The target is a PBP domain-containing protein from Novimethylophilus kurashikiensis: MRCRSLTVWAAVLLMGWHIAVAAGEGAIAVITTPGHGKNLKKDDLALIFKRKKVFWSDGMKIQPVNLPPANPLRQSFSLAILGATPDEMEKYWSDMYFHGISPPHVLASEEGMLRFVSDTPGAIGYVSYCRAAGRANIVMIIGANGQLLQEVPADCAD

The starting design is a 63-residue minibinder: MTEKERRKAEYEEAREIFKLLRQAVGRKIKEQGLGYREAIKKYPELTRLEDRVFELRQAYEAA

Predicted structure:
Amino acid sequence: MRCRSLTVWAAVLLMGWHIAVAAGEGAIAVITTPGHGKNLKKDDLALIFKRKKVFWSDGMKIQPVNLPPANPLRQSFSLAILGATPDEMEKYWSDMYFHGISPPHVLASEEGMLRFVSDTPGAIGYVSYCRAAGRANIVMIIGANGQLLQEVPADCAD
Amino acid sequence: MTEKERRKAEYEEAREIFKLLRQAVGRKIKEQGLGYREAIKKYPELTRLEDRVFELRQAYEAA
């Protein structure tokens, strides 16, 4: 088995993979606590993150969470799902806040997102696909161009 | 009183105080024409209390 040539072959393989592959790069995994989000649609996701949909079908309160506004994954998620950057959503959130409705709570990191969603009934969030794979209940995968992916990307080495 | 009941009471008290503060600041935000992020920068107690309410909610739900 050639995997023991790690110092030389692993470096070459990793560099080659990073150069040649962009298919999984930038993909976003939408994650939930198990038991929620089956058959979730992009329109439902928009309503959830705009605080317009508040309950799962079983009556449990939805707990949406965001990454910080400047985070690149937050920017991509907001564009793909809300059709706007976090800055462009500012008037919407001003109006909502005036009516007593705060934006989703902000978590500092993708690792914090994974832990919160894993531990919190009713939670929904997002992380890079490769960070979620094998670790989280993924209910939707959003490609780098904002399109829904029907198939799991073949490799997360990149 | 159970631990869960104590945590619920603490959470609900903080939440009610936050709602009153948000309402008062929300009127000022509208009068001043502030965006959401400008508003929370100008009134940082609002963010601190909201974060506290979030923490108390998590503690109550974990009990």

All structures and binding outcomes here are computed, and none has been measured in an experiment.

The site includes a helical stretch of the target (D87, E90, W93, S94, Y97, F98), the loop after it (G100 to H105), and a patch around Q63 and F116. From binder helix 1, R22 meets target Y97, G100 and S102, and K30 lies against F98. Helix 2 sets Y36 and R37 on the helical stretch. Helix 3 runs from target Y97 toward Q63, presenting L46, E50, F54, R57, Q58 and E61. Each variant is made from the current lead, the best design so far.

## Variant 1: R22->E

R22->E is expected to reduce affinity sharply. The binder's arginine rests against target Y97 and G100 and hydrogen-bonds to S102 and the G100 backbone. Glutamate is shorter and cannot donate a hydrogen bond to a backbone carbonyl, which may explain the loss. The variant cannot be placed reliably on the target, so its contacts are unknown. R22 stays.

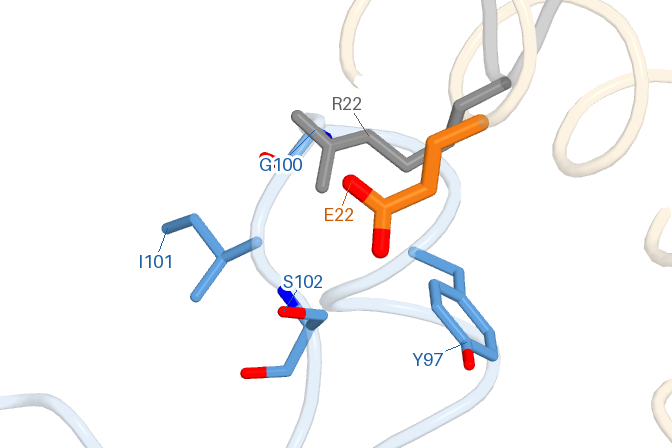
R22->E near target Y97, G100 and S102, with the old side chain in gray, the new one in orange and target residues in blue. The close-ups each come from a single predicted structure, whose polar contacts are dashed; a bond that most other predictions lack is treated as absent in the text.

## Variant 2: L34->M and F54->Y

Together, L34->M and F54->Y underperform in silico. Binder loop residue L34 only grazes target S94, while F54 on helix 3 sits against target H105 and F116. Methionine adds flexibility, and tyrosine brings a polar hydroxyl to an aromatic contact. With no dependable model of the complex, this pair alone cannot show which matters. Neither is kept.

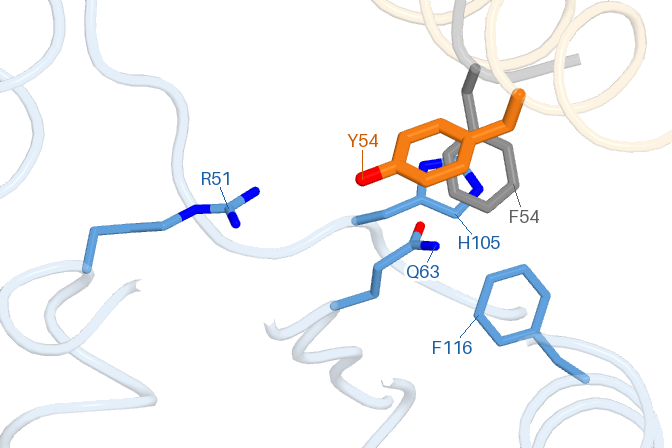
F54->Y with target R51, Q63, H105 and F116.

## Variant 3: E61->R

Predicted affinity is essentially unchanged by E61->R. Near the end of binder helix 3, glutamate hydrogen-bonds to target Q63, whereas arginine lies against T120 and P121. Either the new packing offsets the lost bond or this position contributes little. The current lead keeps E61.

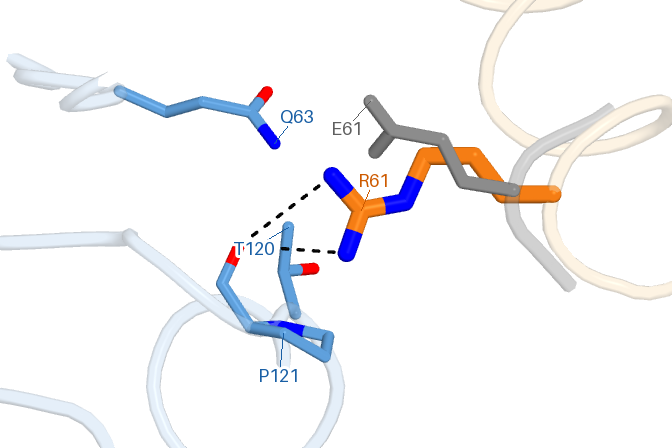
E61->R beside target Q63, T120 and P121.

## Variant 4: R37->F and E50->L

The variant with R37->F and E50->L is expected to be a much weaker binder. In the current lead, R37 forms a salt bridge with target D87, and E50 hydrogen-bonds to target S102. Neither hydrophobic replacement can make those side-chain interactions. Either loss could be responsible, but no trustworthy binding arrangement emerges. Both replacements are dropped.

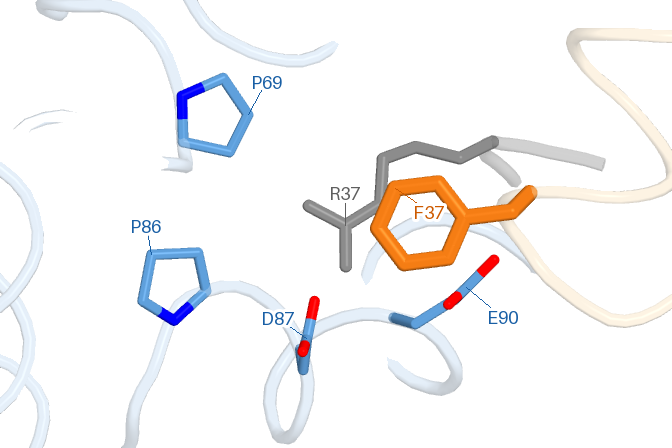
R37->F, with the variant laid onto the earlier design's pose, near target P69, P86, D87 and E90.

## Variant 5: Y36->L

Y36->L performs about as well as the current lead in silico. On binder helix 2, tyrosine nestles among target W93, S94, Y97 and P103, and leucine reaches the same residues. The backbone hydrogen bond to S94 persists, while the one to E90 goes. An aliphatic side chain appears able to cover this largely hydrophobic patch, but offers no advantage, so Y36 remains.

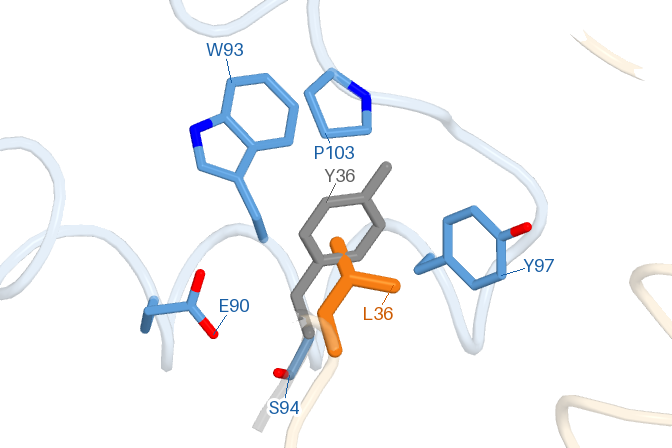
Y36->L among target E90, W93, S94, Y97 and P103.

## Variant 6: F54->Y

With F54->Y alone, the design is predicted to bind more weakly. This replacement could therefore account for variant 2 without any effect from L34->M. The added hydroxyl may be crowded or poorly solvated against target H105 and F116, although the variant's placement is too uncertain to confirm that. F54 is retained.

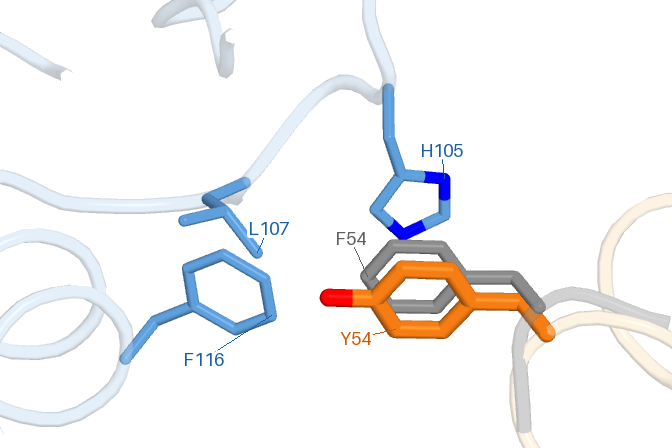
F54->Y next to target H105, L107 and F116.

## Variant 7: Y36->H

Y36->H is expected neither to help nor to hurt. Histidine keeps the binder's backbone hydrogen bonds to target E90 and S94 and still lies against W93, Y97 and P103, though it no longer packs against S94. As with leucine, the result suggests that the tyrosine hydroxyl is dispensable. The current lead is unchanged.

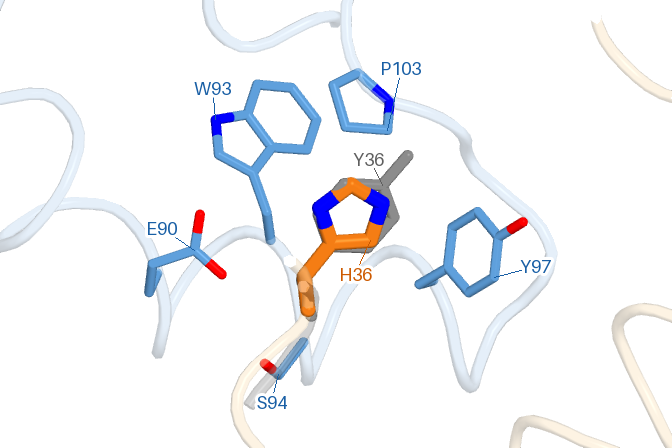
Y36->H with target E90, W93, S94, Y97 and P103.

## Variant 8: F18->V

F18->V is expected to hurt binding. F18, on binder helix 1, only brushes target Y97 and S102, and the valine variant has no well-defined position on the target, so contacts do not explain the result. A smaller, beta-branched residue might weaken the helix or the binder's internal packing. F18 stays.

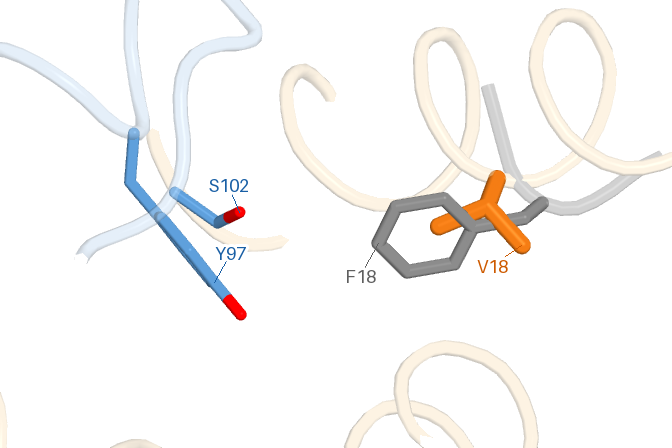
F18->V near target Y97 and S102.

## Variant 9: R27->D and Y36->A

Combining R27->D with Y36->A is expected to reduce affinity. The first reverses a charge on binder helix 1 that has only marginal contact with target F98. The second removes most of the side chain covering target W93, Y97 and P103. Lost packing is a plausible cause, but the effects are not separated and the bound geometry is unresolved. Neither is carried forward.

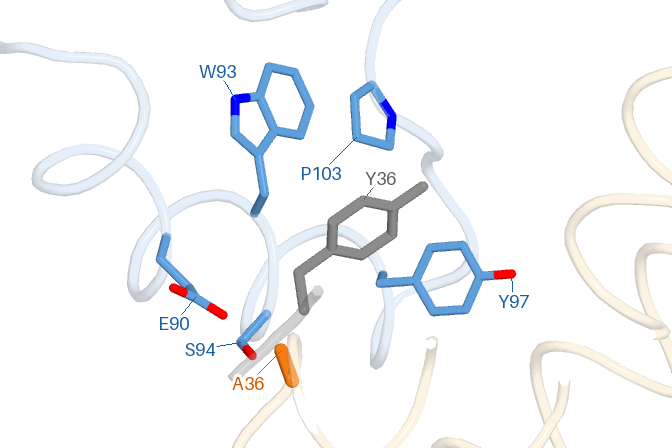
Y36->A, with the variant superimposed on the earlier design's pose, among target E90, W93, S94, Y97 and P103.

## Variant 10: R37->Y and A62->K

With R37->Y and A62->K, the design is predicted to bind far more tightly. Binder position 37 gives up its salt bridge to target D87, keeps its backbone hydrogen bond to E90, and now lays a ring against P69, P86 and E90. K62, at the end of helix 3, only skims target D119 and T120. Elsewhere, binder Y36 loses its backbone bond to target S94, and binder R57 leaves target Q63.

Prolines make good partners for aromatic rings, so Y37 is the likelier contributor, though the pair does not isolate it. This variant becomes the current lead.

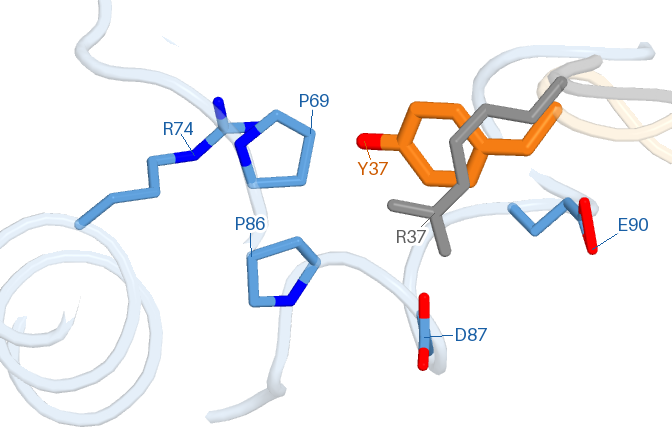
R37->Y with target P69, R74, P86, D87 and E90.

## Variant 11: I29->M

I29->M underperforms the new lead in silico. Isoleucine on binder helix 1 contacts target Y97, whereas methionine lies against S94. Binder Y36 regains its backbone bond to S94, but E50 loses its hydrogen bond to target S102. The losses at Y97 and S102 may outweigh the gains, and I29 is kept.

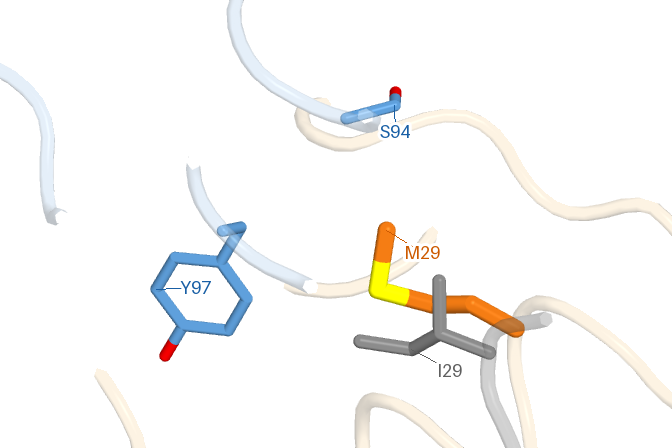
I29->M beside target S94 and Y97.

## Variant 12: R22->M and Q58->H

R22->M with Q58->H is expected to give a weaker binder. Methionine covers target Y97, G100 and S102 but lacks arginine's hydrogen bonds. On helix 3, histidine gives up glutamine's contacts with target Q63 and F116 and scarcely reaches T120. The bond from binder E50 to target S102 also disappears.

Binder F18 and R27 settle against target S102 and F98, respectively, and Y36 recovers its backbone bond to target S94. These gains apparently cannot replace the lost polar contacts. Both replacements are set aside, their separate effects unknown.

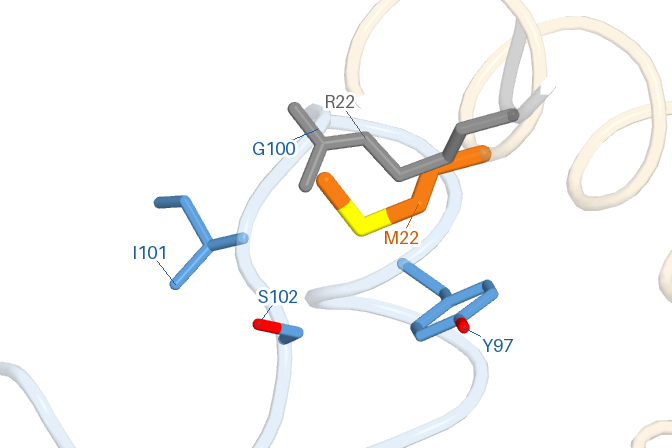
R22->M near target Y97, G100, I101 and S102.

## Variant 13: Y37->K

Weaker binding is predicted for Y37->K. Lysine restores the salt bridge to target D87 and keeps the backbone bond to E90, while binder Y36 regains its bond to target S94. However, the packing against target P69, P86 and E90 is gone. This single replacement suggests that covering the prolines is worth more than pairing with the nearby charge. Y37 stays.

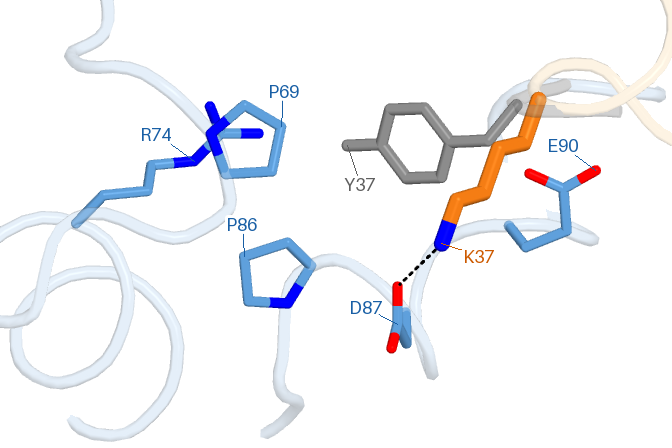
Y37->K among target P69, R74, P86, D87 and E90.

## Variant 14: L46->V

L46->V is expected to enhance affinity. Both side chains contact target Y97 from binder helix 3, and the differences appear elsewhere. Binder V25 now meets Y97, I29 reaches target S94, and the Y36 backbone bonds to S94 again. The smaller valine may let neighboring helices sit closer to the target. This variant becomes the current lead.

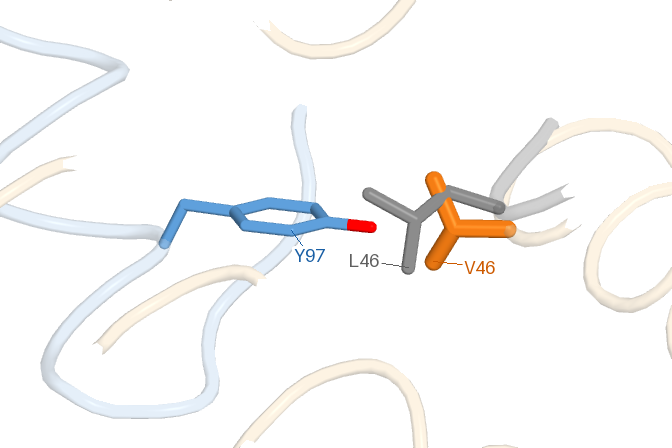
L46->V against target Y97.

## Variant 15: I29->M

On the lead containing V46, I29->M leaves predicted affinity about the same. Like isoleucine, methionine now contacts both target S94 and Y97, although binder L34 loses a backbone hydrogen bond to S94. Unlike in variant 11, the contacts with target Y97 and S102 survive, which may be why the same replacement is tolerated here. The current lead keeps I29.

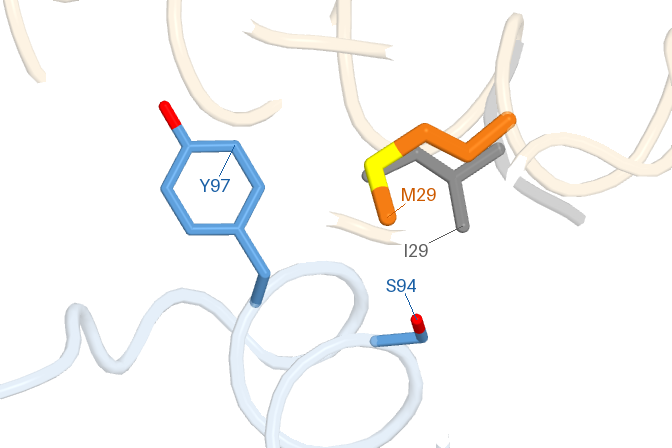
I29->M with target S94 and Y97.

## Variant 16: Q58->A

Q58->A is expected to reduce affinity. The binder's glutamine hydrogen-bonds to target Q63 and rests against F116, while alanine makes no lasting contact. Binder F54 picks up target L107, but E50 loses its bond to target S102. Glutamine's reach and amide group probably help hold helix 3 in place, and it is retained.

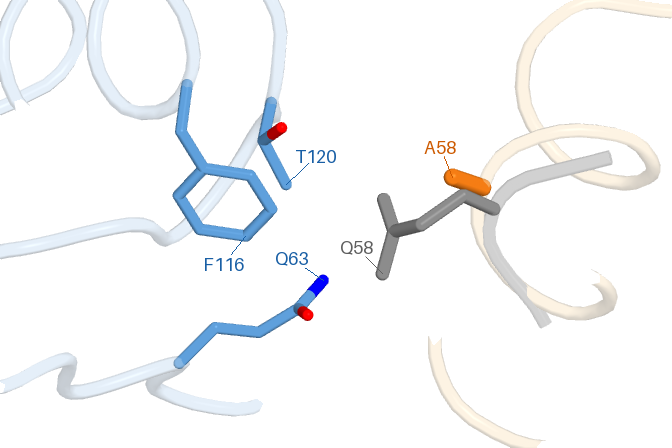
Q58->A near target Q63, F116 and T120.

## Final design and the target's preferences

The best design overall is variant 14, which carries R37->Y, L46->V and A62->K: MTEKERRKAEYEEAREIFKLLRQAVGRKIKEQGLGYYEAIKKYPEVTRLEDRVFELRQAYEKA

It is predicted to bind far more tightly than the starting design, and its interface is modelled with confidence.

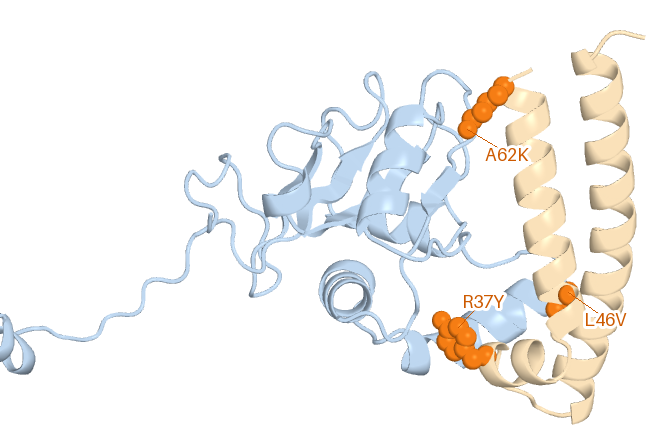
The whole final complex, with the target in pale blue, the binder in pale orange and side chains that differ from the start as orange spheres.

The predictions favor a binder that surrounds target Y97, here with R22, V25, I29, Y36 and V46. At binder position 46, compact valine is preferred to leucine. Position 36 accepts tyrosine, leucine or histidine, all large enough to cover target W93 and P103. At position 37 the favored residue is tyrosine, which covers target P69 and P86 and, in the final model, hydrogen-bonds to R74. Position 54 favors phenylalanine against target H105 and F116.

Around this packing, the favored design keeps its polar links: binder R22 to target G100 and S102, E50 to S102, and Q58 to Q63. Binder K30 also forms a salt bridge with target D95, though no variant tests it.

The predictions argue against glutamate at binder position 22, lysine at 37, tyrosine at 54, alanine at 58 and valine at 18. They also suggest caution with any replacement that disturbs the bond from binder E50 to target S102, whose loss repeatedly accompanies weaker predicted binding.